Editing an antibody Fv against the Bacillus copper chaperone CopZ

The starting design is an antibody Fv modelled against the helices and neighbouring loops of CopZ, a small copper-carrying protein.

Target: MNRTTMTVPEMTCDHCEESIKNALLSLDGVAGVSIALQGKTVEVDYNPEQTSESLIKEAIENEGYGIA

Starting design: VH: QVQLQESGPGLVAPSQSLSITCTVSGFSLTDRSVNWVRQPPGKGLEWLGMIYTSGRTNYNSALKSRLSISKDNSKSQVFLKMNSLHTDDTARYYCARAEGPSGLYWGQGTTVTVSS VL: DIVLTQSPASLSASVGETVTITCRASGNINKRLAWYQQKQGKSPQLLVYYASYLADGVPSRFSGSGSGTQYSLKINSLQPDDFGSYYCQHNFLAPLTFGGGTKLEIK

The predicted pose of the binder on its target:
């Protein structure tokens, strides 16, 4: 398992955490998602044989968020 | 403030290619993906494709063989190219930025008419 | 590709009525659904995201609901400004397809 951490500056509302977490957990190969709203960070544990950091970023972008 | 401005040819002959430029301001293309959507007169919205911050693209499956989306981050421009035009490609073409949470912020659109 | 089937395609209603528009997905989209309003000659505007959350500035008489493959937009107490076209769009996986639209006209 690999871990990546991303900053999502527009994660400014209570519902944003639910939207992003559920989108990422729906991806094959994502094992865990931890969100820190105050720091606006998303931490993802994933299987690199099934997904990648770039596909995880795209899933966040599909939800309408930018990534720093 | 965020702005997107589409610029296209207006009138194009069938079998030719369409090129539209989306010029953006108020944000960086390294920070946001951009979508392309079209709307034929009197009809619904059709998603054409998108370009991610990385430069990777996804396309409408039915149109994929004719579409190309690219960008120039330093010029704040996103480009749509569509080959082998038919009259059915007559539409208003929009570029749209992802607007958190989960929405799109749209340009005003540019009308392209495909006619001989 | 996920296909969104929107119904009805058109709808006539009077000011003050309550209307409901539906959007059915060909596969589970897990609440990744937005609703847009489009006035004639204008760009679409976001109403609802993640199936049920109102975008900033949207009146509370709009509400979204649904899960899995079945979603709806409800407009309570229609106002003159609510007439126009409505579209659902999913953001589950690209292609990020739209529903076919619903034209809401004044009776």
């Amino acid at each position: 398992m690999n871990r990546t951490t991303m900053t999502v500056p527009e994660m400014t509302c209570d519902h944003c955490e639910e939207s992003i977490k559920n989108a990422l957990l729906s991806l094959d190969g994502v094992a865990g998602v931890s969100i820190a709203l105050q720091g606006k960070t998303v931490e993802v544990d994933y299987n690199p044989e099934q997904t990648s950091e770039s596909l995880i970023k795209e899933a966040i972008e599909n939800e309408g968020y930018g990534i720093a | 403030q965020v702005q997107l401005q589409e610029s296209g040819p207006g009138l194009v002959a069938p079998s030719q290619s369409l090129s539209i430029t989306c010029t953006v301001s108020g944000f960086s293309l390294t920070d946001r993906s951009v979508n392309w959507v079209r709307q034929p007169p009197g009809k619904g919205l059709e998603w054409l494709g998108m370009i991610y911050t990385s430069g990777r693209t996804n396309y409408n499956s039915a149109l994929k063989s004719r579409l190309s989306i690219s960008k120039d981050n330093s010029k704040s421009q996103v480009f749509l190219k569509m080959n082998s035009l038919h009259t059915d490609d007559t539409a208003r073409y929009y570029c749209a930025r992802a607007e958190g949470p989960s929405g799109l912020y749209w340009g005003q659109g540019t009308t392209v008419t495909v006619s001989s | 590709d996920i296909v969104l089937t929107q119904s009805p395609a058109s709808l006539s209603a009077s000011v003050g009525e309550t209307v409901t528009i539906t959007c059915r997905a060909s596969g589970n989209i897990n609440k990744r659904l937005a609703w847009y309003q489009q006035k004639q000659g204008k760009s679409p505007q976001l109403l609802v995201y993640y199936a049920s959350y109102l975008a900033d500035g949207v009146p509370s008489r709009f509400s979204g609901s649904g899960s899995g493959t079945q979603y709806s937009l409800k407009i309570n107490s229609l106002q003159p400004d609510d007439f126009g076209s409505y579209y659902c769009q999913h953001n589950f996986l690209a292609p990020l397809t739209f529903g076919g639209g619903t034209k809401l006209e004044i009776k």

Numbering runs sequentially along each chain. Heavy-chain Y52, T53 and R56 meet the target helix bearing E58, E61 and N62, heavy-chain R32 pairs with target E10, and CDR-H3 lies against target G64 and Y65. The light chain covers the target helix from H15 to A23 and reaches N62 and E63.

Every structure and outcome here is a model's prediction, untested by experiment. Each mutant is made from, and compared with, the best design so far, called the baseline.

Q: Heavy-chain S33 in CDR-H1 grazes target E61, and light-chain framework Y49 grazes target H15. Do heavy-chain S33D and light-chain Y49F reduce affinity?

A: No, predicted affinity seems steady, and the baseline stays. The pose changes, however: D33 pairs with target K21 near the like-charged E17, and F49 rests on target M1. This says little about the original site.

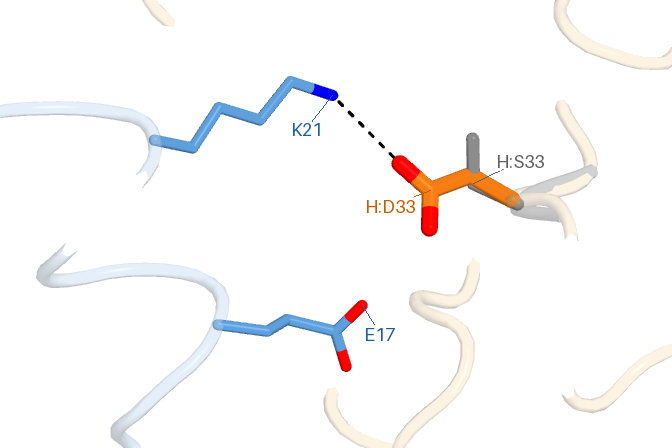
Heavy-chain S33D near target E17 and K21, designs overlaid, with the old side chain gray, the new one orange and target residues blue. Throughout, dashed lines are the polar contacts of just the one model drawn; some don't hold up in repeat predictions, and the text doesn't count them.

Q: Heavy-chain T30 in CDR-H1 brushes target I67, and A98 in CDR-H3 sits against target G64. What happens to binding with T30S and A98S?

A: It is predicted to go down, with no reliable pose. A polar serine may suit the close fit against G64 less well than alanine, though either edit could be responsible.

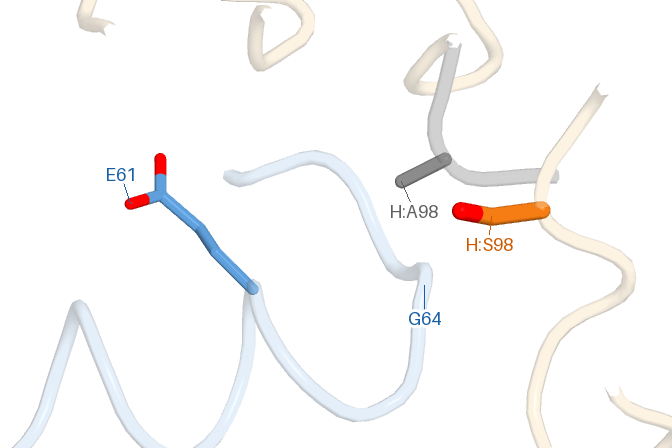
Heavy-chain A98S with target E61 and G64.

Q: In CDR-H2, heavy-chain Y52 lies across target E58, E61 and N62 and hydrogen-bonds to N62, while S54 has no lasting contact. Do Y52F and S54K give better affinity than the baseline?

A: No, predicted affinity is poorer, and the pose is uncertain. Phenylalanine lacks tyrosine's hydrogen-bonding hydroxyl, a plausible cost, but the lysine may contribute too.

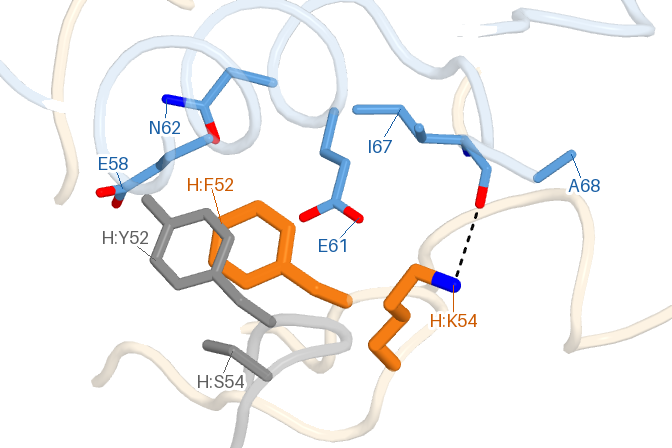
Heavy-chain Y52F and S54K with target E58, E61, N62, I67 and A68.

Q: Heavy-chain T53 holds target E61 through packing and backbone and side-chain hydrogen bonds, and R56 forms a salt bridge with target E58. Would a T53A, R56T mutant bind better or worse?

A: Worse, the model predicts, and it finds no dependable pose. Losing both a hydroxyl and a positive charge probably loosens the hold on this acidic helix.

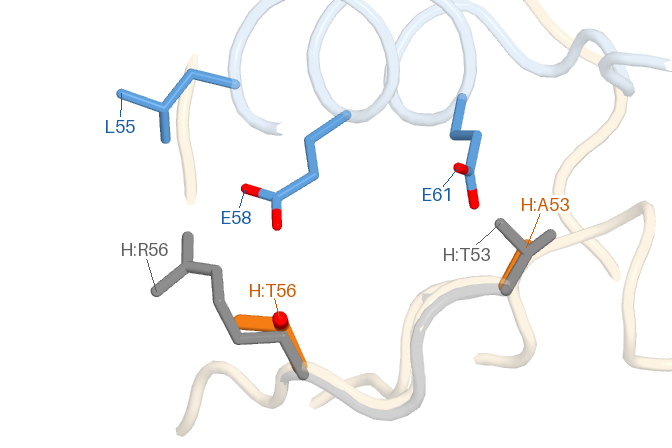
Heavy-chain T53A and R56T overlaid near target L55, E58 and E61.

Q: Heavy-chain Y52 spans target E58, E61 and N62, and S54 is free of steady contacts. Do Y52T and S54N reduce affinity?

A: Yes, predicted affinity decreases, without a trustworthy pose. Threonine has a hydroxyl but is probably too short to replace the ring; the asparagine's share is unknown.

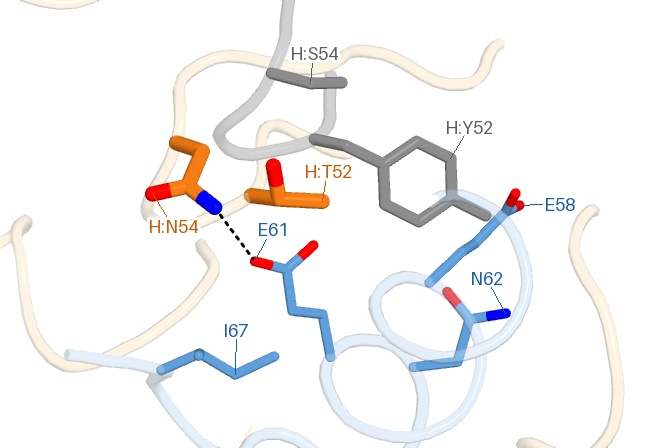
Heavy-chain Y52T and S54N with target E58, E61, N62 and I67.

Q: Heavy-chain L104 in CDR-H3 makes no steady target contact. What happens to binding with L104I?

A: It is predicted to go up, and this mutant becomes the baseline. I104 stays clear of the target too, so contacts do not explain the gain. The branched side chain might steady the loop.

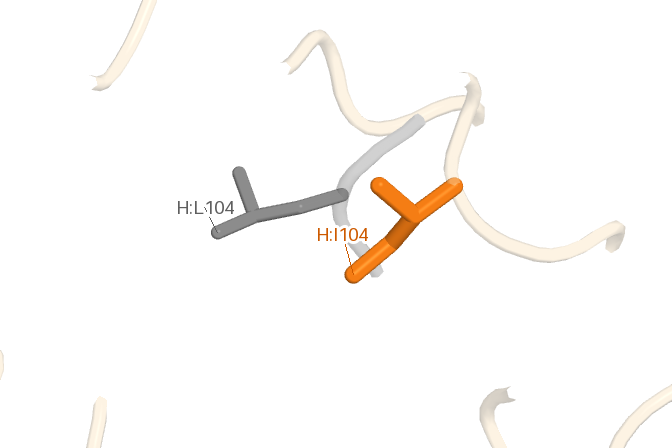
Heavy-chain L104I, with no target residue near enough to show.

Q: Heavy-chain G100 in CDR-H3 hydrogen-bonds backbone to backbone with target G64. Light-chain R32 in CDR-L1 lies against target A23 and E63, forming a salt bridge with E63. Do heavy-chain G100K and light-chain R32L give better affinity?

A: Yes, much better predicted affinity, and both edits enter the baseline. K100 bonds to the target's E63 backbone and rests on Y65, which heavy-chain P101 leaves. L32 keeps the packing without the salt bridge. Light-chain N30, F92 and L96 gain contacts with target N22, S26 and N62, respectively. A compact nonpolar side chain may let the light chain settle closer, but neither edit can be credited alone.

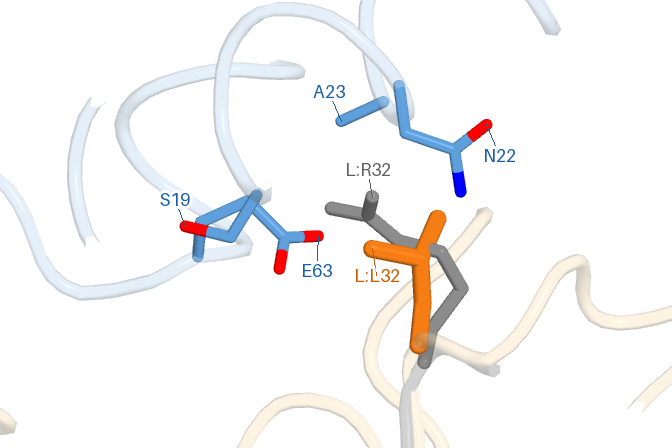
Light-chain R32L with target S19, N22, A23 and E63.

Q: Heavy-chain K100 touches target Y65 and the E63 backbone. Would a K100W mutant bind better or worse?

A: Far worse, by prediction. The binder shifts to another pose, where W100 only skims target A31, G32 and D45. The bulky ring probably cannot fit the original site.

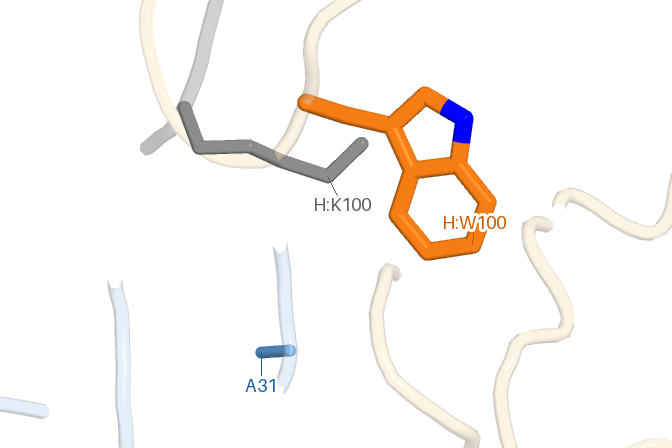
Heavy-chain K100W near target A31, designs overlaid.

Q: Heavy-chain Y52 covers target E58, E61 and N62, and light-chain Y49 now leans on target H15. Do heavy-chain Y52F and light-chain Y49R reduce affinity?

A: Yes, predicted affinity falls sharply. F52 retains only E61, R49 has no steady contact, and heavy-chain T53 loses its packing and backbone bond to E61. Heavy-chain R56 and N58 gain bonds to target E61 and E58, suggesting that CDR-H2 slips. The missing hydroxyl is again a suspect, though not isolated.

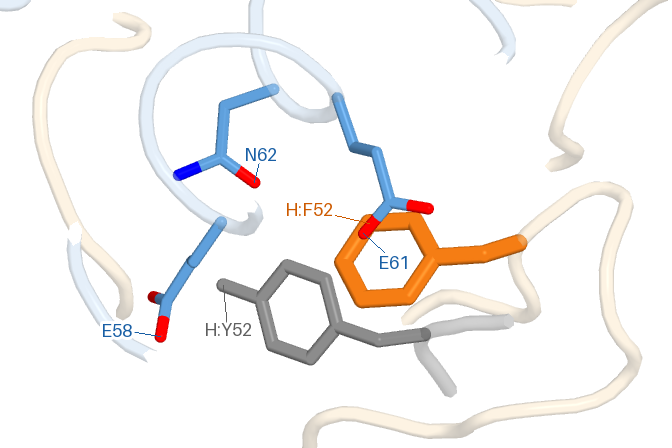
Heavy-chain Y52F with target E58, E61 and N62.

Q: Heavy-chain T53 grips target E61, while light-chain Y53 in CDR-L2 rests on target H15 and hydrogen-bonds to E18. What happens to binding with heavy-chain T53R and light-chain Y53Q?

A: It is predicted to drop steeply, leaving no credible pose. Arginine complements glutamate in charge but may be too long here, and glutamine gives up the ring against H15.

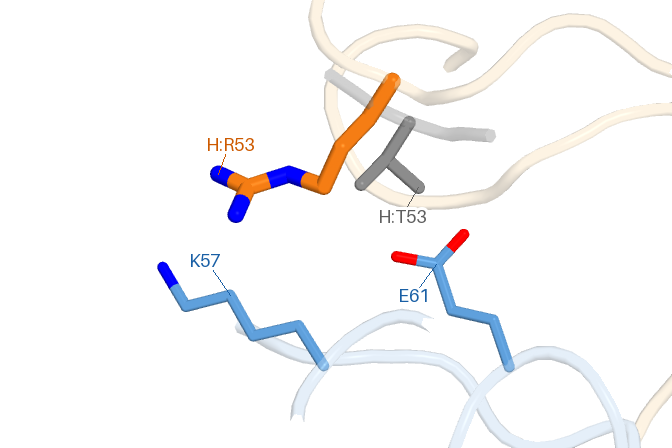
Heavy-chain T53R overlaid near target K57 and E61.

Q: Light-chain Y50 in CDR-L2 covers target E18, S19 and N22 and hydrogen-bonds to N22. Does Y50D give better affinity?

A: No, predicted affinity is about equal, so the baseline stands. D50 loses those contacts and sits near the like-charged target E63. Heavy-chain K100 gains a salt bridge with E63 and light-chain L32 reaches N22, which may compensate.

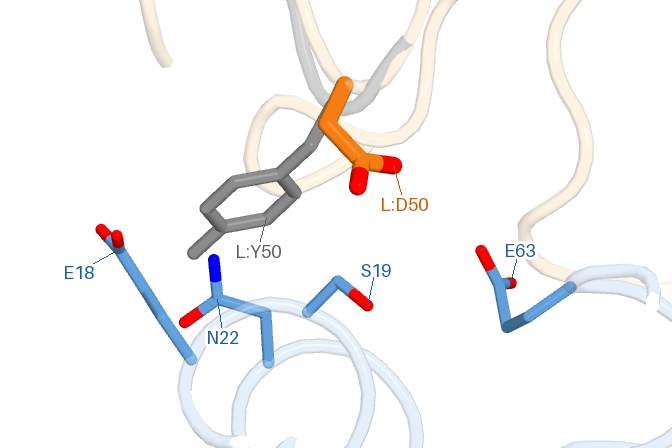
Light-chain Y50D with target E18, S19, N22 and E63.

Q: Heavy-chain S33 only just reaches target E61. Would an S33F mutant bind better or worse?

A: Much worse, the model predicts. F33 presses on target E61 and N62, but heavy-chain R32 loses its packing on target E10, and light-chain L96 leaves N62. The ring may wedge the partners apart, so an added contact need not help.

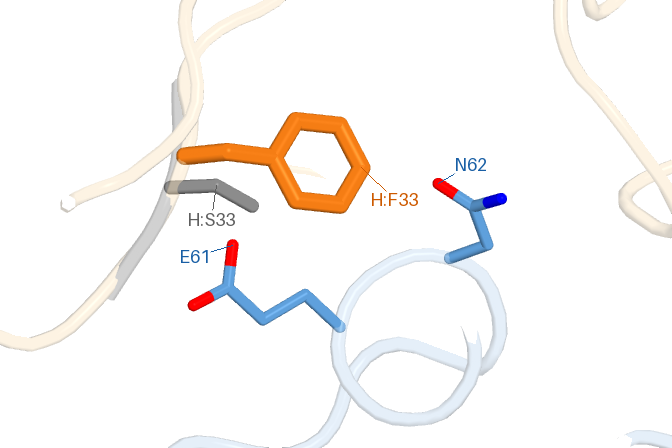
Heavy-chain S33F with target E61 and N62.

Q: Heavy-chain R56 pairs with target E58, and K100 meets target E63 and Y65. Do R56G and K100P reduce affinity?

A: No, predicted affinity holds steady, and neither edit is kept. G56 has no lasting contact, while P100 nestles against target G64 and Y65. Unless the effects cancel, neither positive charge seems essential.

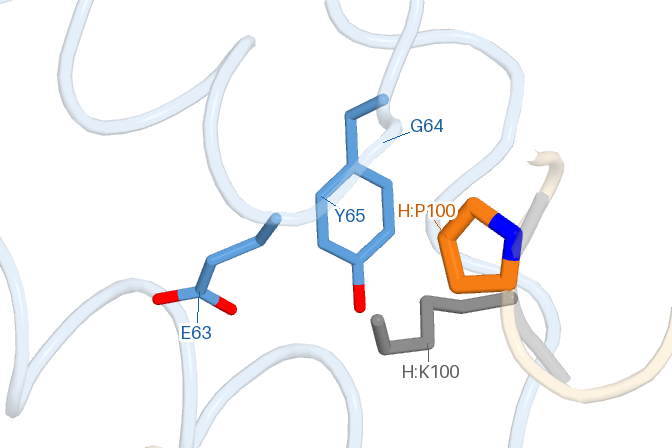
Heavy-chain K100P with target E63, G64 and Y65.

Q: Light-chain Y49 leans on target H15. What happens to binding with Y49S?

A: It likely stays put in the model, and the baseline is unchanged. S49 no longer reaches the target, and light-chain Y50 takes over from Y53 in bonding to target E18. The ring at 49 appears dispensable.

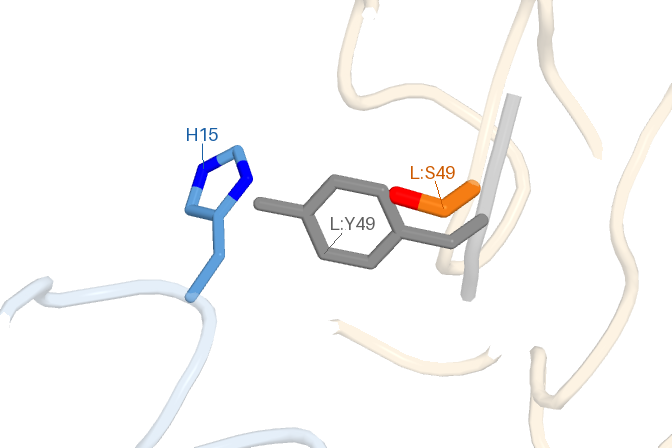
Light-chain Y49S with target H15.

Q: Heavy-chain K100 contacts target E63 and Y65, and light-chain L32 fits against target A23 and E63. Do heavy-chain K100G and light-chain L32Y give better affinity?

A: No, far poorer predicted affinity, with no convincing pose. Earlier baselines accommodated G100, so tyrosine crowding the target near A23 is a reasonable suspect, though losing the lysine may also cost.

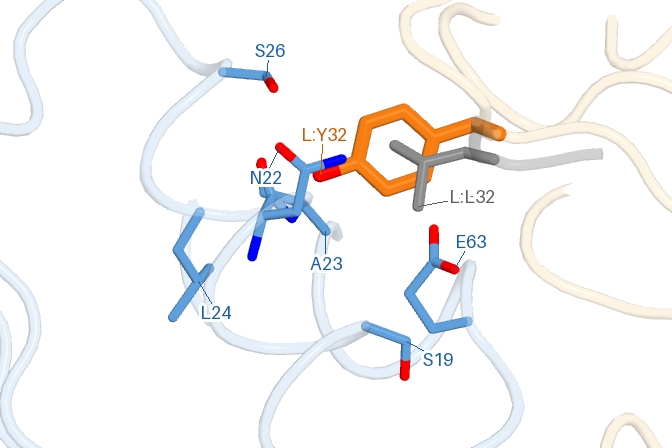
Light-chain L32Y overlaid near target S19, N22, A23, L24, S26 and E63.

Q: Heavy-chain D31 in CDR-H1 skims target G66 and I67, and G103 in CDR-H3 has no steady contact. Would a D31Q, G103K mutant bind better or worse?

A: Better, by prediction, and it becomes the baseline. Neither position gains a contact. Elsewhere, heavy-chain A98 and P101 settle on target G64 and Y65, heavy-chain K100 leaves Y65, and light-chain K31 pairs with target E18. Both edits make the binder more positive, which may suit this acidic surface.

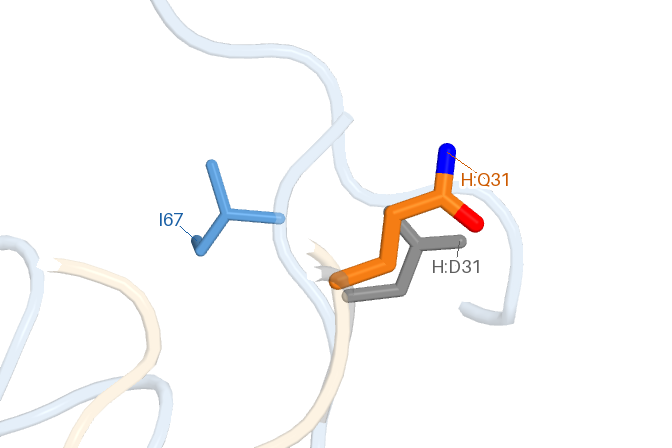
Heavy-chain D31Q with target I67.

Q: Heavy-chain T53 hydrogen-bonds to target E61, and light-chain Y49 now both touches and hydrogen-bonds to target H15. Do heavy-chain T53N and light-chain Y49W reduce affinity?

A: No, predicted affinity seems unchanged, and the baseline remains. N53 keeps the backbone bond to E61 and adds a bond to the target's I67 backbone, while W49 still rests on H15. A small polar residue may suffice at 53.

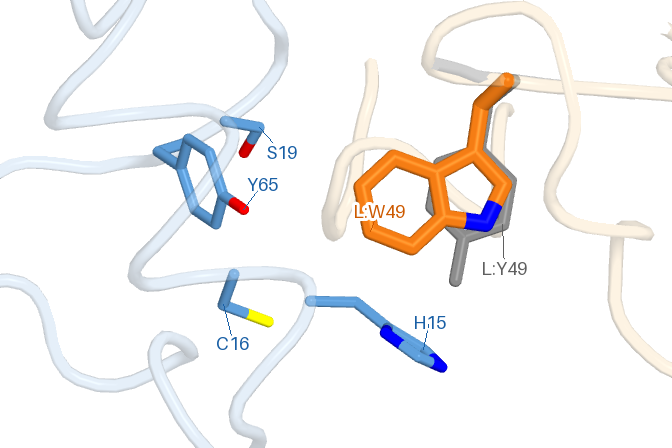
Light-chain Y49W with target H15, C16, S19 and Y65.

Q: Light-chain Y50 touches target S19 and bonds to E18 and N22. Light-chain F92 in CDR-L3 rests on target S26 and bonds through its backbone to N62. What happens to binding with Y50R and F92H?

A: It is predicted to go down. R50 holds only S19, H92 barely reaches S26 and N62, and light-chain N30 and K31 lose their bonds to target S26 and E18. Since Y50D was tolerated, losing the tyrosine alone seems an unlikely cause; arginine's length or the loss of F92 may matter more.

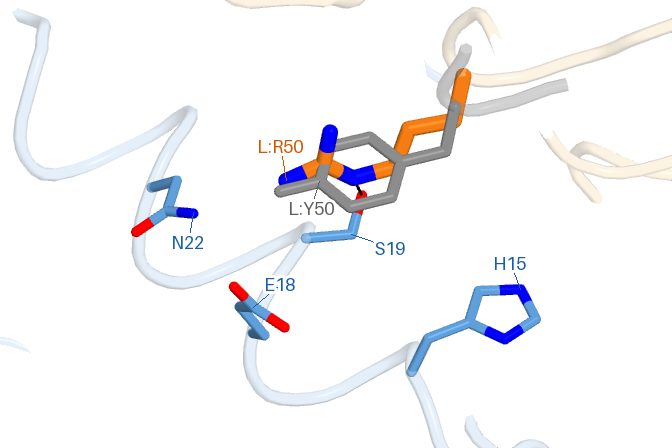
Light-chain Y50R with target H15, E18, S19 and N22.

The best design overall carries heavy-chain D31Q, G100K, G103K and L104I with light-chain R32L. It is predicted to bind far better than the start, with a confidently modelled interface.

Final design: VH: QVQLQESGPGLVAPSQSLSITCTVSGFSLTQRSVNWVRQPPGKGLEWLGMIYTSGRTNYNSALKSRLSISKDNSKSQVFLKMNSLHTDDTARYYCARAEKPSKIYWGQGTTVTVSS VL: DIVLTQSPASLSASVGETVTITCRASGNINKLLAWYQQKQGKSPQLLVYYASYLADGVPSRFSGSGSGTQYSLKINSLQPDDFGSYYCQHNFLAPLTFGGGTKLEIK

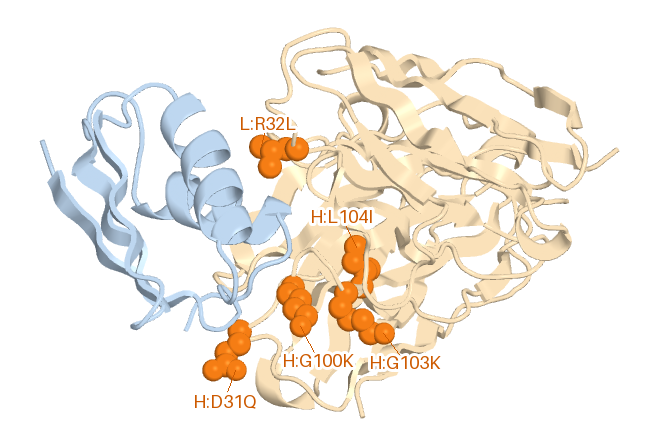
The final complex, target pale blue and binder pale orange, with side chains that differ from the start as orange spheres.

The predictions favor a polar grip on target E61 and N62: tyrosine at heavy-chain 52 and a small hydrogen-bonding residue at 53, supported by light-chain N91, F92 and L96. They favor alanine at heavy-chain 98 against target G64, lysine or perhaps proline at 100, and leucine at light-chain 32 against target A23 and E63. Much of this evidence comes from paired edits.

Positive residues around the acidic target appear welcome, with heavy-chain R32 at E10 and light-chain K31 at E18, though individual salt bridges can be expendable. Light-chain 49 and 50 tolerate considerable change. The predictions argue against bulky rings at heavy-chain 33 and 100, and probably light-chain 32, and against adding arginine simply because a glutamate is nearby.